# Fitting a minibinder to calpastatin

The binder covered a largely polar surface of calpastatin, where a histidine- and serine-bearing loop lies beside an aromatic patch and a helix with charged side chains. The 89-residue minibinder met this surface mainly through its first helix, supported by its third strand, nearby loops and its second helix.

Target sequence: MSLDRFIEAQKEDYDMAFREINNGRKRNHYMWYIFPQIKGLGHSSTSRYYGIDGLEEAKEYMENEYLSNNLIKISQKLLDLETDDPIEIFGSTDSKKLKSSMTLFELVSDNEVFSLVLEKYFDGNRDERTLDLANK

Starting binder: MSNDKIYHITVKLKNDPEGKEYLVEFIVKPDGLVTEVYLDGKKLKQKDADFVVDIADNAITALEALEKESASVETDNEMLERIVKKYLQ

In silico complex, binder last:
């Protein structure tokens, strides 16, 4: 699969997703392509379609100017929010997706934003299933 | 077909004062892909099914690992309320 799946989805939904995060509450369904996760965590066809295929694709994602800038910008917005409770923003299910996404992209990026989100919202804990799948 | 697994997961909303439970059936391929979801016997369309799978992902993973076929999940996800209203009017 190509990164076009993320680009196409974000051209449609990124601005709306950014506004919701800026307002401190996610209301629509975009985690799969706004905060991508490593393939193998989810069981749905949507999670499989948007699953990142290992560290090599995660690196390619961060080398893409549009996708990397969007991910960094929305992750920086999360640092600017006053709350430190990810459940207030995302709910319990999607909080886990955020943790998984930040764990993945920390592995392939020099930008500190991903580790800082993990520190702010998750006490610096990483998603162990993501680490296990990435190490394959 | 005969290799598919069926998981039965009872789902509850955390803030439901009536304590309502919904039985969700997941048809899962040997490779872990959920292909069909039934909410109290009603088949969900693909988009709605995917949201329900997201609620249950950890439970499905645990059932696979433990070789069990049923579990319970409690969720605060408001999408469950919308899906219940859509299918169980």
């Amino acid at each position: 699969m190509s990164l076009d799946r993320f680009i196409e989805a974000q051209k449609e939904d990124y601005d709306m997703a950014f506004r919701e995060i800026n307002n401190g509450r996610k209301r629509n369904h975009y985690m799969w392509y706004i905060f991508p996760q490593i393939k193998g965590l989810g069981h749905s066809s949507t999670s499989r379609y948007y699953g990142i295929d290992g560290l090599e694709e995660a690196k390619e994602y961060m080398e893409n100017e549009y996708l990397s800038n969007n991910l960094i910008k929305i992750s920086q917005k999360l640092l600017d929010l006053e709350t430190d409770d990810p459940i207030e923003i995302f709910g319990s299910t999607d909080s886990k997706k955020l943790k998984s996404s930040m764990t993945l992209f920390e592995l392939v990026s020099d930008n500190e934003v991903f580790s800082l989100v993990l520190e702010k919202y998750f006490d610096g804990n990483r998603d162990e299933r993501t680490l296990d799948l990435a190490n394959k | 077909m005969s290799n598919d697994k069926i998981y039965h997961i009872t789902v509850k909303l955390k803030n439901d004062p009536e304590g309502k439970e919904y039985l969700v059936e997941f048809i899962v391929k040997p490779d872990g892909l959920v292909t069909e979801v039934y909410l109290d016997g009603k088949k969900l369309k693909q988009k709605d099914a995917d949201f329900v799978v997201d609620i249950a992902d950890n439970a499905i993973t645990a059932l696979e690992a433990l070789e069990k076929e049923s579990a319970s999940v409690e969720t605060d996800n408001e999408m469950l309320e919308r899906i219940v209203k859509k299918y169980l009017q």

All structures and changes in binding described here were computed from predicted interfaces, not measured. Each round mutated the best design so far, called the template.

## The first helix and its flanking loops

Round 1 combined F51L and D57I in the first helix, and predicted binding was greatly reduced. Binder F51 had rested against target H29 and W32, while binder D57 had touched target G42 and hydrogen-bonded to the backbone and side chain of H43. The variant could not be placed reliably. Leucine offers less surface and isoleucine has no polar group, so either mutation could have been responsible.

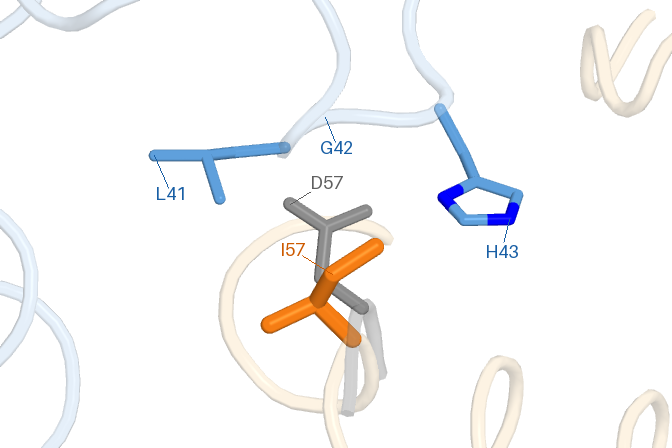
D57I near target L41, G42 and H43, with the old side chain in gray, the new one in orange and target residues in blue. Dashes in these pictures mark polar contacts in a single prediction; the text follows the consensus of the predictions, so the two can differ.

With D76N and M79E in round 2, the modelled interaction got weaker. Binder D76, in a loop, had hydrogen-bonded to target S92, and M79, in the second helix, had leaned on target H29. No dependable pose emerged, and the effects of removing one charge and adding another could not be separated.

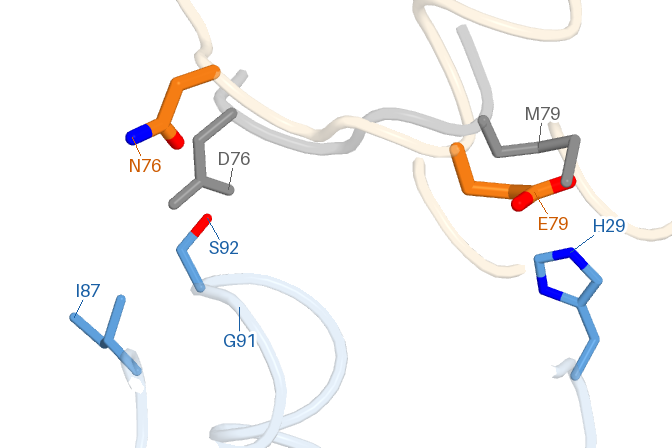
D76N and M79E laid onto the template's pose, with target H29, I87, G91 and S92.

Round 3 paired D31A with D50A, and predicted affinity decreased sharply. The binder's loop residue D31 had formed a salt bridge with target R48, while D50, in the first helix, had hydrogen-bonded to target T46. Alanine side chains can do neither, which may explain why the binder's placement became uncertain.

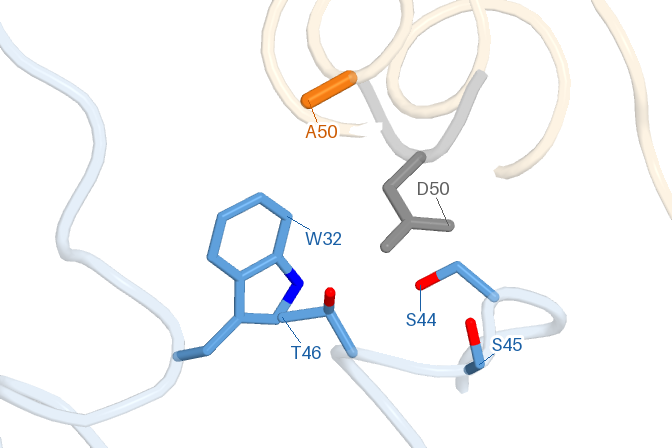
D50A overlaid on the template's pose, with target W32, S44, S45 and T46.

In round 4, the loop mutation N77D was predicted to strengthen binding. Asparagine had only grazed target T93, whereas aspartate hydrogen-bonded to its backbone and side chain. A carboxylate is a strong acceptor, and that probably outweighed the loss of some contacts at binder D54 and D57. This design became the template.

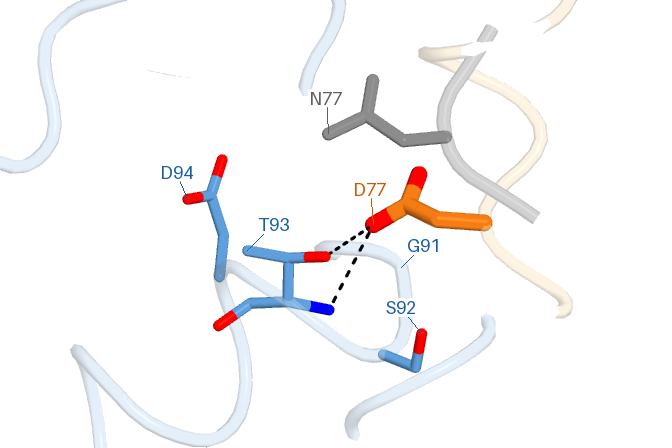
N77D beside target G91, S92, T93 and D94.

## Around the target's histidines

Round 5 tried E64R in the first helix and left predicted binding essentially unchanged. Both glutamate and arginine only brushed target H43.

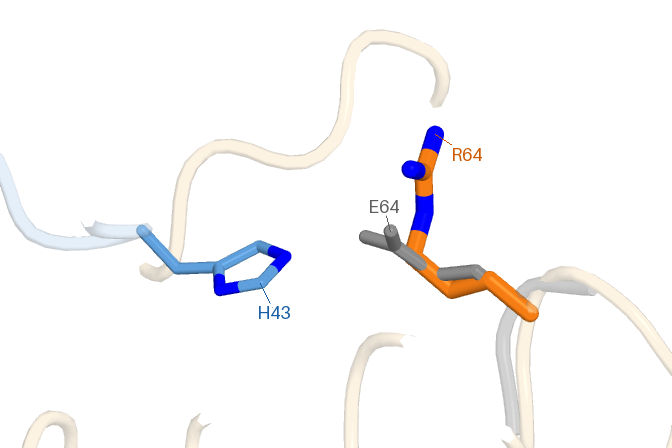
E64R near target H43.

L33V, on the third strand, made little difference to predicted affinity in round 6. Leucine had lain against target S44, S45 and R48. Valine gave up S44 but kept the others, and binder D77 gained a hydrogen bond to the backbone of target S92. The template kept leucine.

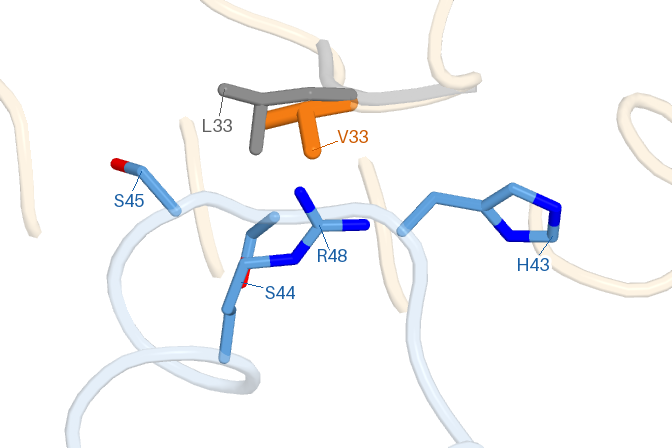
L33V with target H43, S44, S45 and R48.

The modelled interaction held steady with E64K in round 7. Lysine found no lasting partner in place of glutamate's marginal contact with target H43, suggesting that this position was too peripheral for charge to matter. E64 stayed.

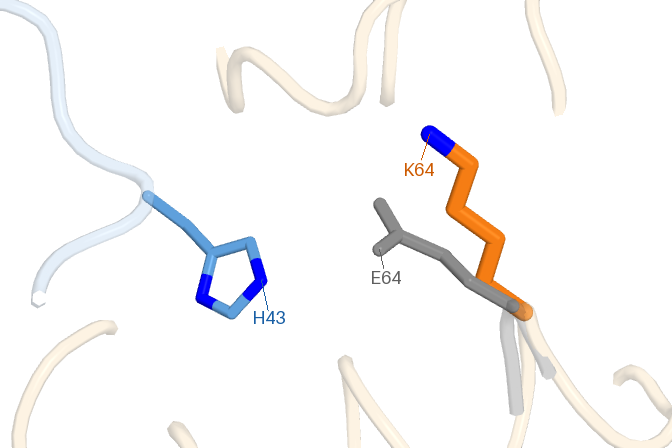
E64K near target H43.

Round 8 introduced D48W into the first helix, and the modelled interaction got much weaker. Aspartate had hydrogen-bonded to target H29, and with tryptophan there was no convincing pose. The bulky indole may have been hard to accommodate there.

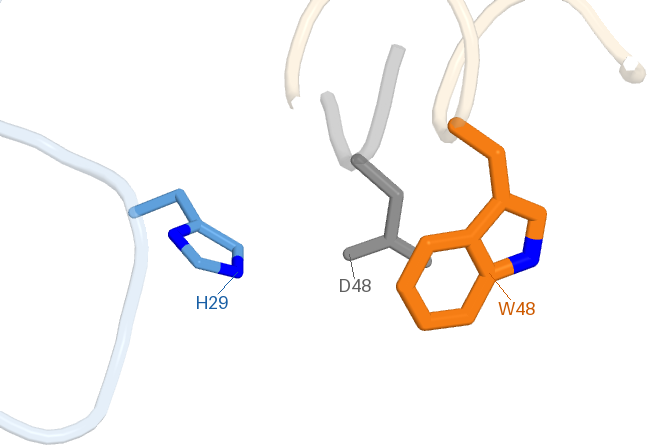
D48W beside target H29.

After D50E in round 9, predicted affinity was about the same. Glutamate kept the hydrogen bond to target T46 and the contact with S44, but no longer packed against W32 or T46. Binder D57 gained contacts while K47 and D48 lost some, including the D48 bond to target H29, so losing that bond alone probably did not explain round 8. The mutation was not kept.

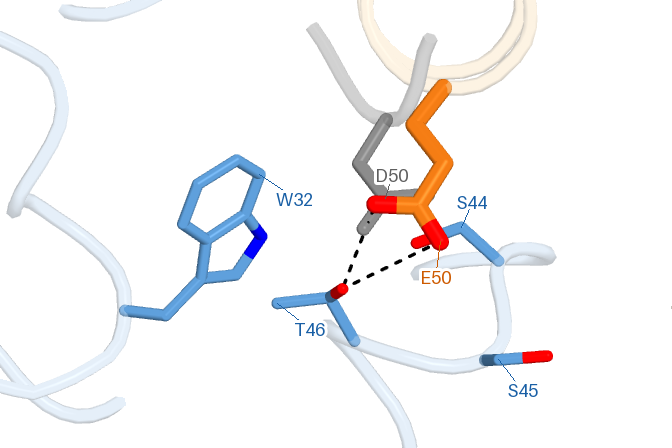
D50E among target W32, S44, S45 and T46.

## The helix face opposite target T93 and D94

Predicted affinity increased with I55V in round 10. Isoleucine had scarcely reached target T93, yet the smaller valine packed against it. Binder D77 also gained a hydrogen bond to the backbone of target S92, and binder M79 met target R27. Trimming the side chain may have let the surfaces settle closer, and V55 joined D77 in the template.

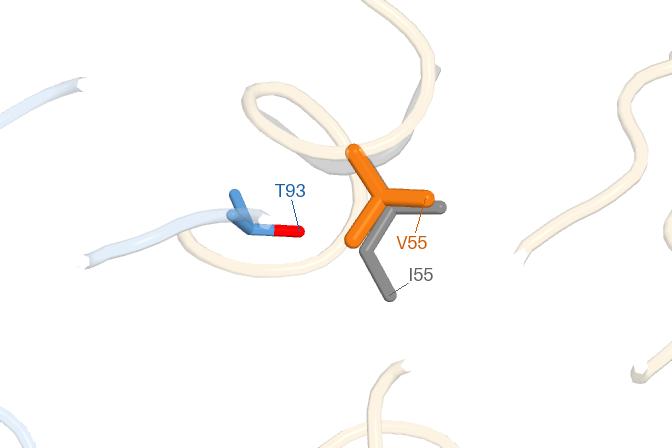
I55V next to target T93.

V55K, in round 11, was predicted to weaken binding. Lysine formed a salt bridge with target D94 and a backbone hydrogen bond with T93, but it also approached the positive charge of target K26. Meanwhile, binder K47 lost contacts with target D13, H29 and W32. The repulsion and rearrangement plausibly cost more than the new ion pair returned.

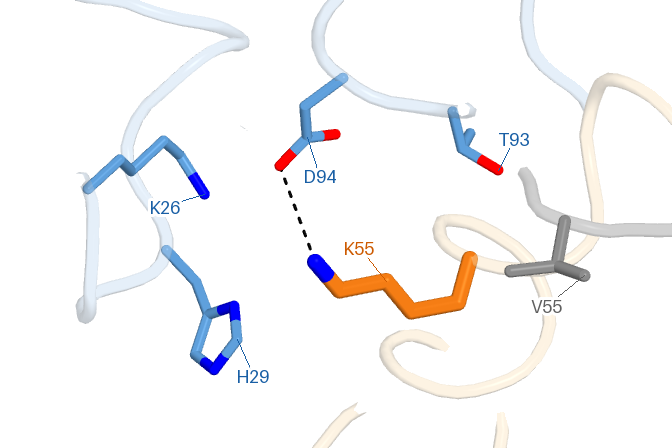
V55K with target K26, H29, T93 and D94.

Round 12 tested F51E, which greatly reduced predicted binding. In this template, the ring had packed against target H29, T93 and D94. Glutamate hydrogen-bonded to H29 and touched W32, but put a negative charge beside D94, and binder K47 again lost contacts. The site appeared to suit a broad, uncharged side chain.

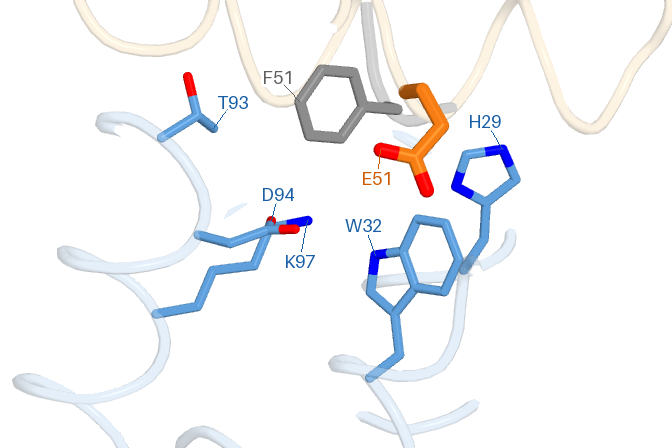
F51E among target H29, W32, T93, D94 and K97.

## The binder's strands and neighbouring helices

Round 13's I27V, in the second strand, left the modelled interaction much as it was. Neither side chain made sustained contact with the target, and isoleucine stayed.

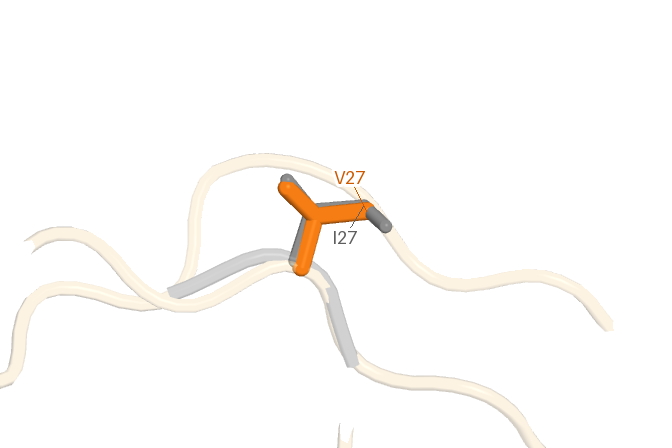
I27V, with no target residue close enough to be drawn.

L33E and L80F came together in round 14, and predicted binding improved. Glutamate kept leucine's packing against target S45 and R48, gave up S44 and added a hydrogen bond to S45. Binder Q46 also gained a hydrogen bond to target T46. Position 80, in the second helix, had no stable target contact before or after, though it could have influenced the binder's own packing. Neither mutation can take sole credit, and both entered the template.

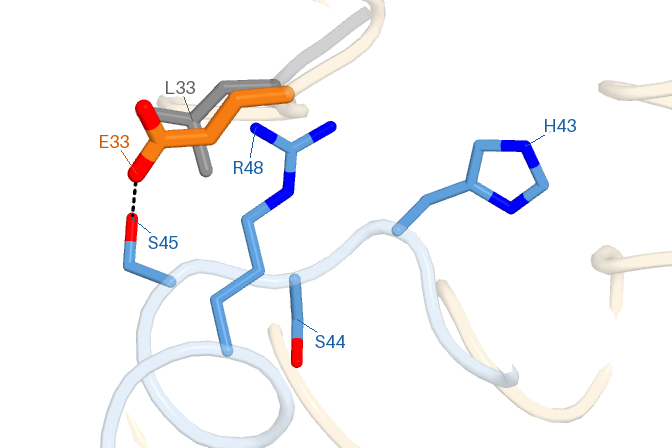
L33E with target H43, S44, S45 and R48.

In round 15, V34T on the third strand decreased predicted affinity. The main-chain hydrogen bond with target H43 survived and a backbone bond to target S45 appeared, but the packing against H43 was lost. Threonine swaps a methyl for a hydroxyl, so the nonpolar contact probably mattered.

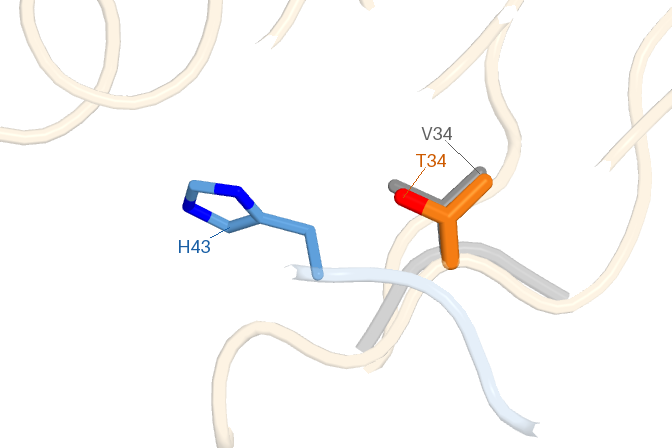
V34T beside target H43.

Round 16 combined K47R and F51V in the first helix, and the modelled interaction became far weaker. Lysine had formed a salt bridge with target D13, lain against H29 and W32, and hydrogen-bonded to Y33, but arginine held none of these. Valine kept target H29 while losing T93 and D94. Either set of losses could have driven the result.

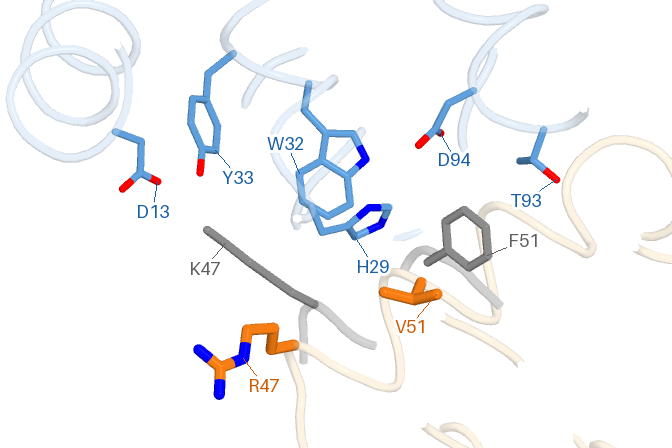
K47R and F51V with target D13, H29, W32, Y33, T93 and D94.

E33I was predicted to weaken binding severely in round 17. It removed the group that had hydrogen-bonded to target S45, and the complex could no longer be modelled with confidence. The contacts do not fully explain so large a drop, since leucine and valine had both been tolerated here in an earlier template.

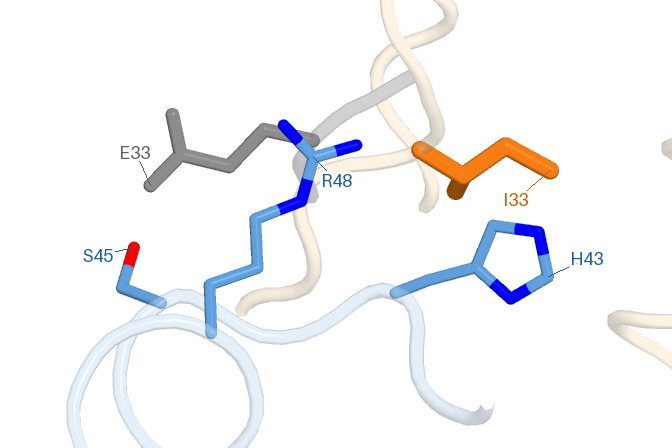
E33I superimposed on the template's pose, with target H43, S45 and R48.

## The interface as a whole

The best design came from round 14 and carried L33E, I55V, N77D and L80F. Its interface was modelled with confidence, and its predicted binding was far better than that of the starting binder.

Final binder: MSNDKIYHITVKLKNDPEGKEYLVEFIVKPDGEVTEVYLDGKKLKQKDADFVVDVADNAITALEALEKESASVETDDEMFERIVKKYLQ

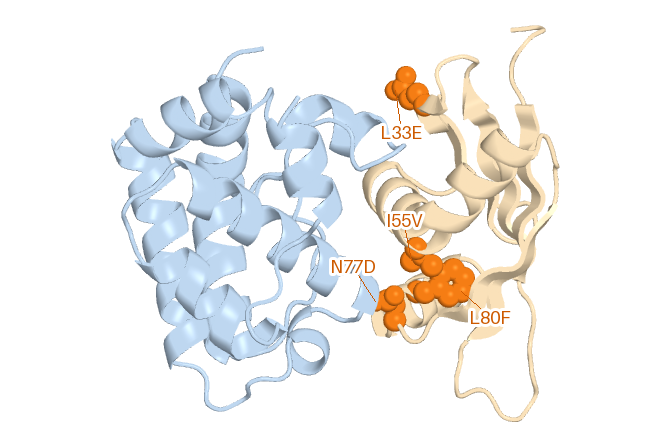
The final complex, with the target in pale blue, the binder in pale orange and the mutated side chains as orange spheres.

The predictions favor a binder that presents carboxylates to this target's hydroxyls, backbone groups and basic residues. Binder D77 against target T93 was the clearest case, and either acid served at position 50 against target T46. Glutamate was strongly preferred to isoleucine at position 33 in the final template. Binder D31, D57 and D76 fitted the pattern but were only mutated in pairs, while D54, which formed a salt bridge with target K97, went untested.

Among these polar contacts, the predictions favor close nonpolar packing: binder F51 against target H29, T93 and D94, a compact valine at 55, and valine at 34 against target H43. Binder K47 made extensive contacts, although its contribution was never isolated, and the charge at position 64 mattered little. The models argue against a bulky ring at 48, a hydroxyl at 34, an acid at 51 beside target D94, and a lysine at 55 near target K26.